User: The target is a penicillinase repressor from Actinomycetota: MRKEPARRAPGTLEAEVLGVLGNAAEPLTPAEVQAKLADDLAYTTVVTILTRLHDKGAATREKHGRSYRYHAVDDEAGLAARKMAKVLDGEPDRDSVLARFVTQLSDSDEALLRSLLRGKK

The starting binder is a nanobody, numbered sequentially along its chain: DVQLVESGGGLVQPGGSLRLSCAASGRTVGNYMMGWFRQAPGKEREFVVAIFPDGGSQDAVSLEGRFTISRDNAKNTVYLQINSLRPEDTAVYYCASIDLSNEDGYDLEDLVDYWGQGTLVTVSS

In silico complex, binder last:
């Protein structure tokens, strides 16, 4: 019987699974994903994670016999960016959220963001 | 309230087939992840198969494809077809409605929000 850690930070297992999908040349079944993970996760845990990734748009899937095969929509950075956008879109006062986010940036992140926005014009 | 009522269990001979039904009320089966679990005597309850809103399914690989889930949206009913029955398939079979929105958990059984009462399948030796 596989033993889960008592608790993981949100998104850590999802990031590992997305990494496996992103490195694969072809879509993968949950069993194939399980076999490629560094962690020894239960099969149903892998099914749960893949289903959640699909439901949030981070992975696509196609029917494959009695199972699905999954493929990553974005790399890990793209998934993180999508999560940030979804949080912002879910807030009634977007301006306040953006203001507080900017206030919390490190100096290096602030400088990078300023550079990127200058280019986006 | 959501209720799931299983039926169709009974005594069967090895090599036989059986079809279980799960009639749902209070929830439209076509809009949710629905599944079957089973608990053999003295063992932990285990995942068998699930069907998704888009009609695709995912079975437990260890069951060698002998278990097929299907759905009849007009009757609001989910089915489990069990083929090539073996004595080790003897168990109480539970219908389940599964809610993946609780991202604090990963164990599929812990993500079930509604269980049926179970139906007993006994495969004679």
């Amino acid at each position: 019987m596989r033993k889960e850690p008592a608790r993981r930070a949100p998104g850590t297992l999802e990031a590992e699974v997305l990494g496996v999908l992103g490195n694969a040349a072809e879509p993968l079944t949950p069993a194939e994903v399980q076999a490629k993970l560094a962690d020894d996760l239960a099969y149903t845990t892998v099914v749960t994670i893949l289903t959640r990734l699909h439901d949030k748009g981070a992975a696509t899937r196609e029917k494959h016999g009695r199972s699905y095969r999954y493929h990553a929509v974005d790399d890990e950075a793209g998934l993180a960016a999508r999560k940030m956008a979804k949080v912002l879109d879910g807030e009634p006062d977007r301006d306040s959220v953006l203001a507080r986010f900017v206030t919390q940036l490190s100096d290096s992140d602030e400088a990078l963001l300023r550079s990127l926005l200058r280019g986006k014009k | 309230d959501v209720q799931l009522v299983e039926s169709g269990g009974g005594l069967v001979q090895p090599g036989g087939s059986l079809r279980l039904s799960c009639a749902a009320s209070g929830r439209t089966v076509g809009n949710y992840m629905m599944g079957w679990f089973r608990q053999a005597p003295g063992k932990e309850r285990e995942f068998v198969v699930a069907i998704f809103p888009d009609g695709g399914s995912q079975d437990a690989v260890s069951l060698e494809g002998r278990f097929t889930i299907s759905r009849d949206n007009a009757k609001n009913t989910v089915y489990l077809q069990i083929n090539s029955l073996r004595p080790e398939d003897t168990a109480v079979y539970y219908c389940a409605s599964i809610d993946l929105s609780n991202e604090d958990g990963y164990d599929l059984e812990d993500l079930v929000d509604y269980w049926g009462q179970g139906t007993l399948v006994t495969v004679s030796s």

Advisor: Every structure and outcome here comes from a model's predictions, and none from an experiment.

User: How does G105S, in CDR3, affect the favourability of binding?

Advisor: Predicted favourability goes up, and this variant becomes the parent sequence. Like glycine, Ser105 hydrogen-bonds to the target's Arg52 through its backbone. The gains are nearby: the binder's Tyr106 now touches and hydrogen-bonds to the target's Glu14, whose negative charge no longer lies close to the binder's Glu103. Replacing flexible glycine may settle the loop.

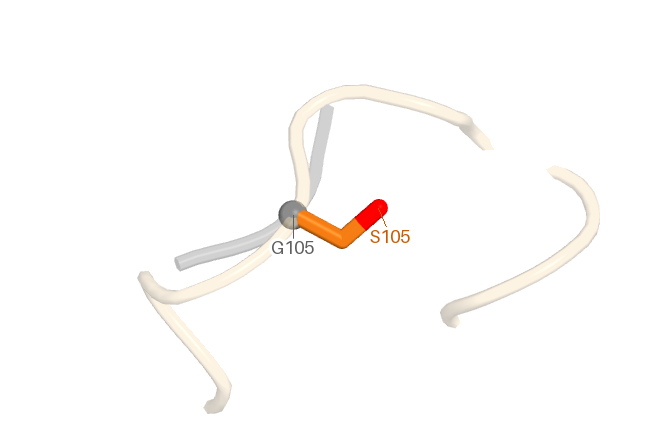
G105S, with the old residue in gray and the new in orange; target residues would be blue, but none is close enough to draw. In every panel, a dashed line is a polar contact in that particular model; only those that persist from model to model count as bonds in the text.

User: How would S57E, in CDR2, change engagement with the target?

Advisor: It weakens predicted engagement. Ser57 only grazes the target, whereas glutamate forms a salt bridge with its Arg66. However, the binder's Gln58 loses hold of the target's Ser67, and the binder's Asp54 loses its backbone hydrogen bond to Lys63. The new charge pair apparently costs more than it earns.

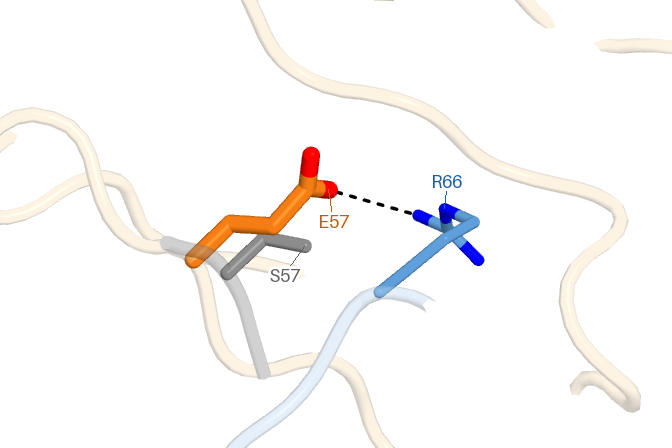
S57E beside the target's Arg66.

User: With M33W in CDR1, would the binder hold on more firmly?

Advisor: No, the prediction is much less firmly. Met33 has no steady contact, while tryptophan reaches the target's Val47 and Thr51. The binder's Phe52 loses its own contact with Thr51, and the Asp54 and Tyr106 hydrogen bonds to the target's Lys63 and Glu14 disappear. The large ring probably crowds its neighbours.

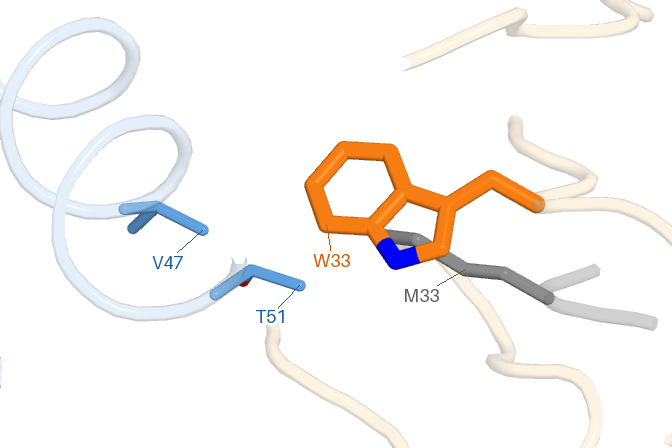
M33W with the target's Val47 and Thr51.

User: What does S105E do to recognition of the target?

Advisor: Predicted recognition is essentially the same, and Ser105 stays. Glutamate keeps the backbone hydrogen bond to the target's Arg52 and adds nothing, which suggests that a particular side chain matters less here than having one.

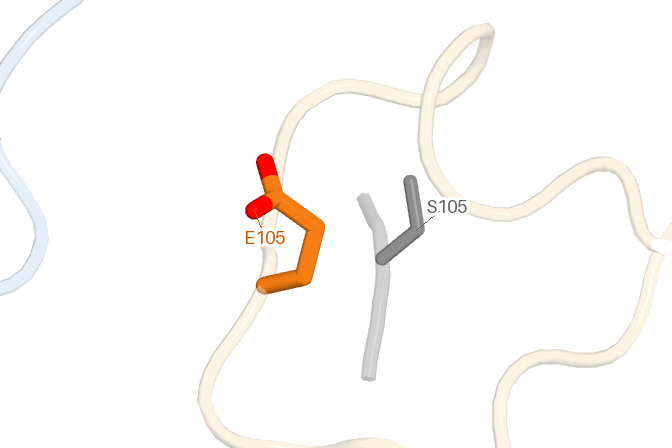
S105E, with no target residue near enough to draw.

User: Would binding suffer with L111N, in CDR3?

Advisor: No, it is predicted to improve, and the mutation joins G105S in the parent sequence. Leucine only brushes the target's Thr48 and Arg52, while asparagine hydrogen-bonds to Arg52, and the binder's Leu100 gains contact with Thr48. A small polar group seems to suit this charged spot, even though the binder's Glu103 is again near the target's Glu14.

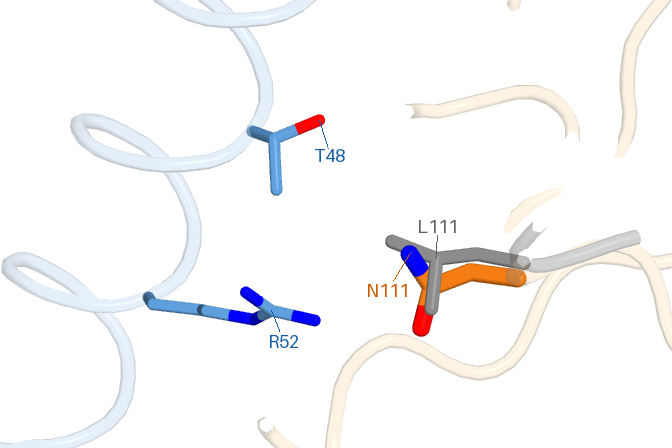
L111N with the target's Thr48 and Arg52.

User: Does binding rise after F52V, in CDR2?

Advisor: No, predicted binding falls sharply. Phe52 rests against the target's Thr51 and Tyr68. Valine keeps Tyr68 and touches Arg61 but gives up Thr51, and the binder's Gln58 loses the target's Pro30 and Tyr43. Valine may be too small to span the site.

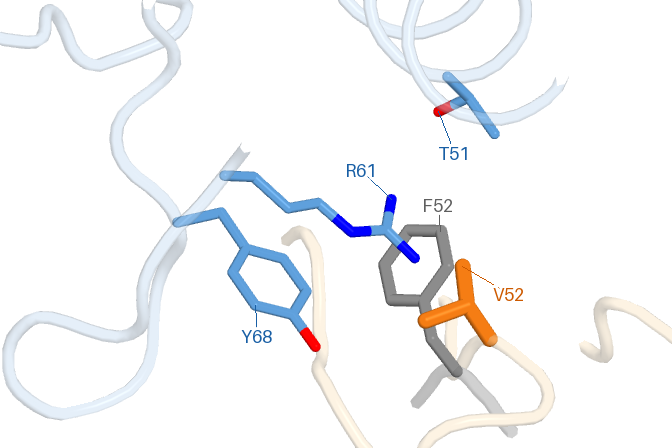
F52V with the target's Thr51, Arg61 and Tyr68.

User: How does F52L affect the favourability of binding?

Advisor: It goes down steeply in the prediction. Leucine retains only the target's Tyr68. The binder's Ser57 gains hydrogen bonds to the backbone of the target's Arg66, but Gln58 loses those to Tyr43 and Ser67. Hydrophobicity alone does not seem to replace the ring.

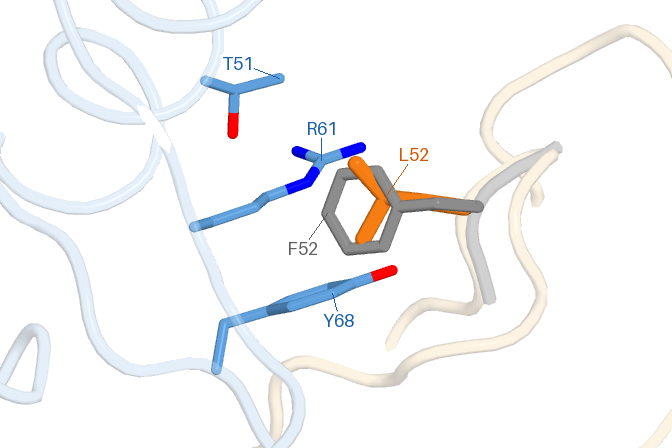
F52L with the target's Thr51, Arg61 and Tyr68.

User: How would F52S change engagement?

Advisor: Modelled engagement weakens, so Phe52 stays. Serine also keeps Tyr68 and loses Thr51 on the target. All three replacements break the hydrogen bond from the binder's Gln58 to the target's Tyr43, suggesting that the ring helps position CDR2. The contacts do not clearly explain why serine costs least.

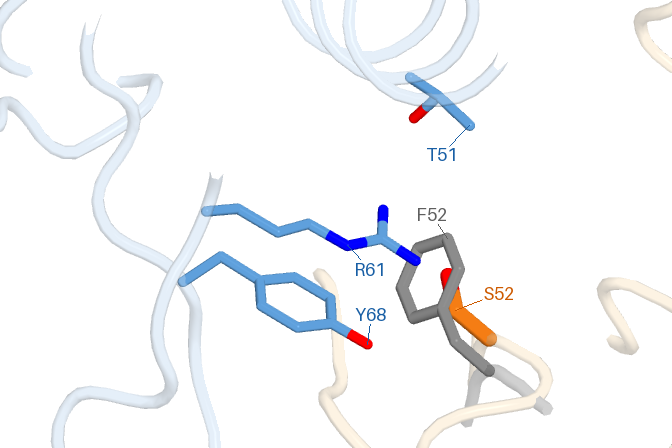
F52S with the target's Thr51, Arg61 and Tyr68.

User: Would G56R, in CDR2, give a firmer hold?

Advisor: No, a far looser one is predicted. Gly56 hydrogen-bonds through its backbone to the target's Tyr68, whereas arginine merely leans on that residue. The binder's Asp54, Gln58 and Asp59 each lose a backbone-mediated hydrogen bond too. This turn may have no room for a large side chain.

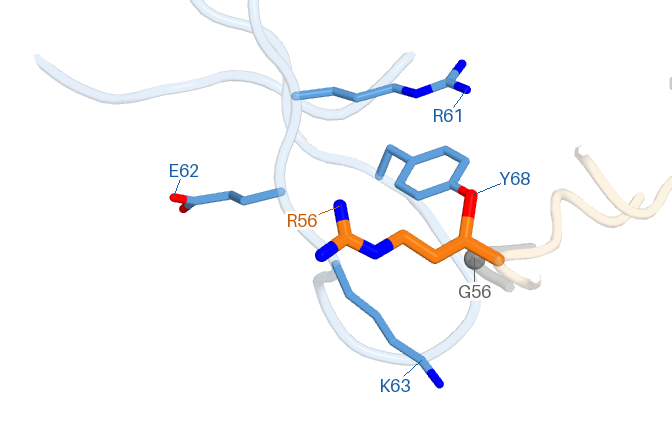
G56R with the target's Arg61, Glu62, Lys63 and Tyr68.

User: What is the effect of L108H, in CDR3, on recognition?

Advisor: Predicted recognition suffers badly. Leu108 sits against the target's Thr44. Histidine keeps that contact, reaches Val47 and hydrogen-bonds to Thr48, yet the binder's Asp54 and Gln58 lose contacts over in CDR2. A polar ring here may shift how the whole binder sits.

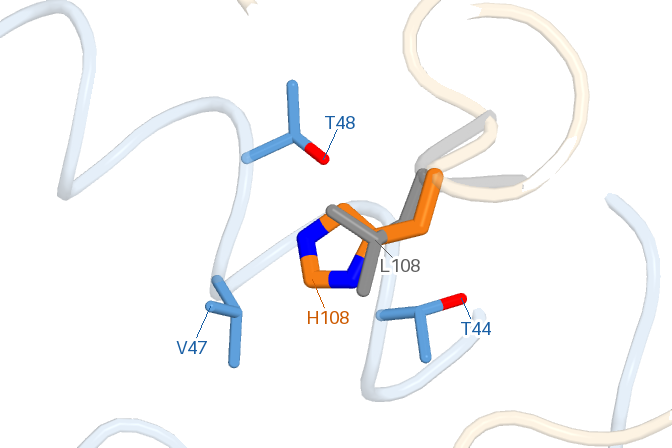
L108H with the target's Thr44, Val47 and Thr48.

User: Would binding suffer with G56F?

Advisor: Yes, severely, according to the model. Like arginine, phenylalanine trades the backbone hydrogen bond for side-chain contact with the target's Tyr68, and the binder's Asp54 loses its hydrogen bonds to Tyr68 and Lys63. Two chemically different residues fare alike, which points to bulk or backbone shape.

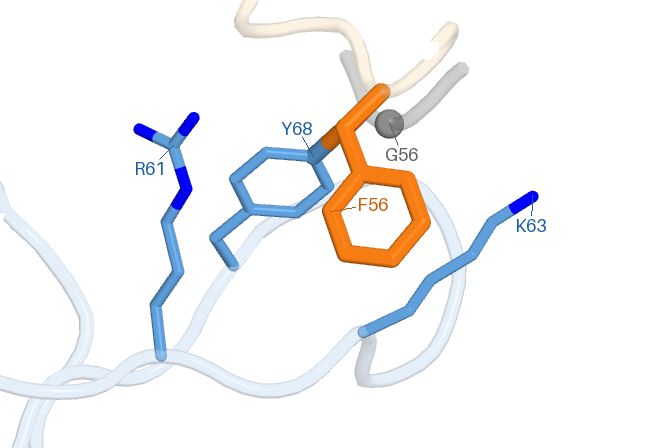
G56F with the target's Arg61, Lys63 and Tyr68.

User: Does binding rise after G55E, in CDR2?

Advisor: No, it is predicted to fall. Both glycine and glutamate only skim the target's Lys63, and no salt bridge forms. The contacts leave the drop unexplained, though the turn may need glycine's flexibility.

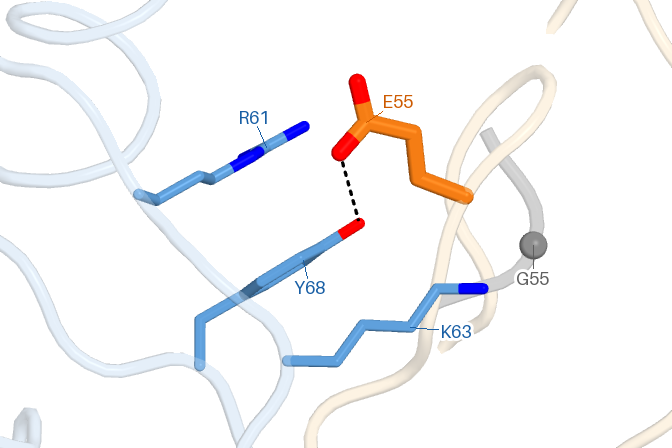
G55E with the target's Arg61, Lys63 and Tyr68.

User: How does L108T affect the favourability of binding?

Advisor: Computed favourability drops a long way. Threonine swaps leucine's packing on the target's Thr44 for hydrogen bonds to that residue's backbone and to Thr48, and the binder's Asp54 loses its bond to Lys63. Together with histidine, this suggests a preference for a nonpolar side chain here.

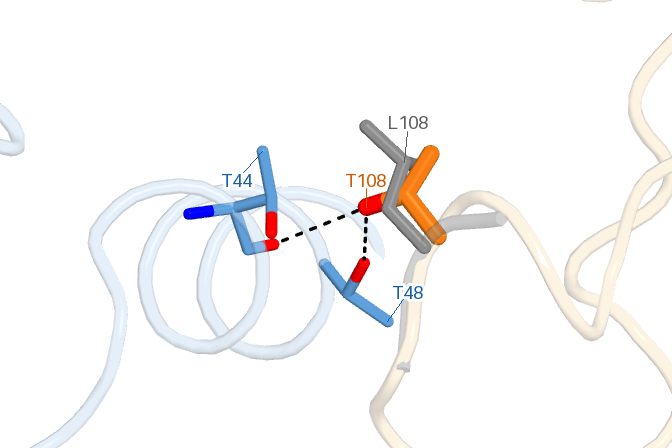
L108T with the target's Thr44 and Thr48.

User: How would Y106P, in CDR3, change engagement?

Advisor: Predicted engagement is about unchanged, and Tyr106 is kept. Proline gives up the target's Glu14 and Ile49 but still touches Leu13 and Thr45 and keeps the backbone hydrogen bond to Thr48. Those shared contacts may be what matters, or proline's rigidity may offset the losses.

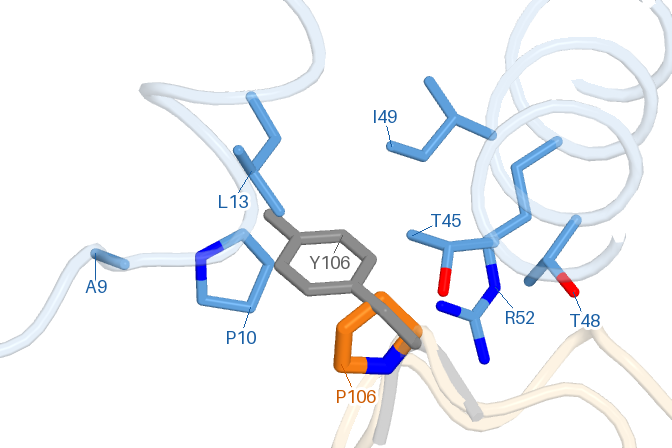
Y106P with nearby target residues, including Leu13, Thr45, Thr48 and Ile49.

User: With D54F in CDR2, would the binder hold on more firmly?

Advisor: No, its modelled hold is much weaker. Asp54 forms a salt bridge with the target's Arg61, a hydrogen bond to Tyr68 and a backbone hydrogen bond to Lys63. Phenylalanine makes no steady contact, and the binder's Gln58 and Asp59 lose bonds to the target's backbone. The small acid appears to anchor this loop.

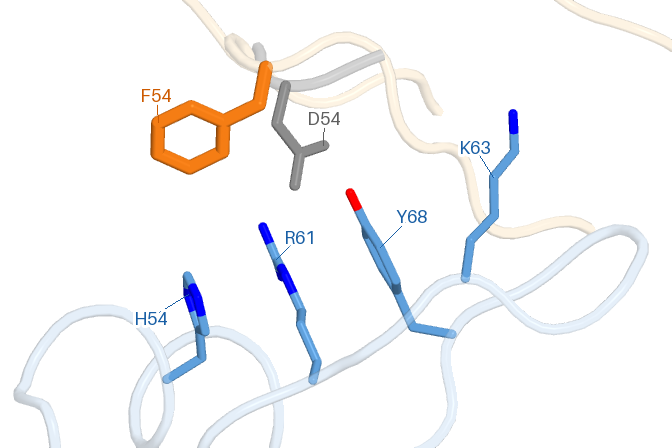
D54F with the target's His54, Arg61, Lys63 and Tyr68.

User: Which design is best overall?

Advisor: The one carrying G105S and L111N, which is predicted to bind far better than the start, with a confidently modelled interface: DVQLVESGGGLVQPGGSLRLSCAASGRTVGNYMMGWFRQAPGKEREFVVAIFPDGGSQDAVSLEGRFTISRDNAKNTVYLQINSLRPEDTAVYYCASIDLSNEDSYDLEDNVDYWGQGTLVTVSS

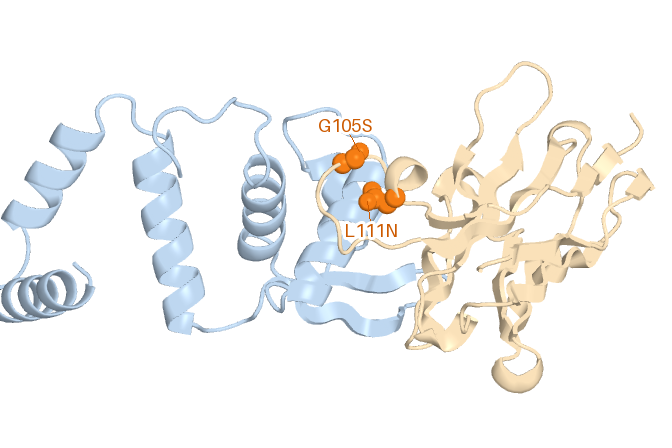
The final complex, with the target in pale blue, the binder in pale orange and the side chains that differ from the start as orange spheres.

User: What does this target want from a binder?

Advisor: Against the target's Arg61 to Tyr68 stretch and nearby Thr51, the predictions favor leaving CDR2 intact: an aromatic ring at 52, a small acid at 54, glycines at 55 and 56, and serine rather than glutamate at 57. The binder's Gln58 and Asp59, though never varied, add hydrogen bonds to the target's Tyr43, Arg66 and Ser67.

Along the target's helix from Thr44 to Arg52, they favor nonpolar Leu108 and a CDR3 whose backbone at 100, 102 and 105 hydrogen-bonds to Arg52, helped by polar Asn111. Position 105 accepts serine or glutamate, and 106 tyrosine or proline.

They disfavor bulk at 33 or 56, smaller residues at 52, polar ones at 108 and losing the acid at 54. New contacts that come at the expense of CDR2's hydrogen bonds are repeatedly predicted to weaken binding.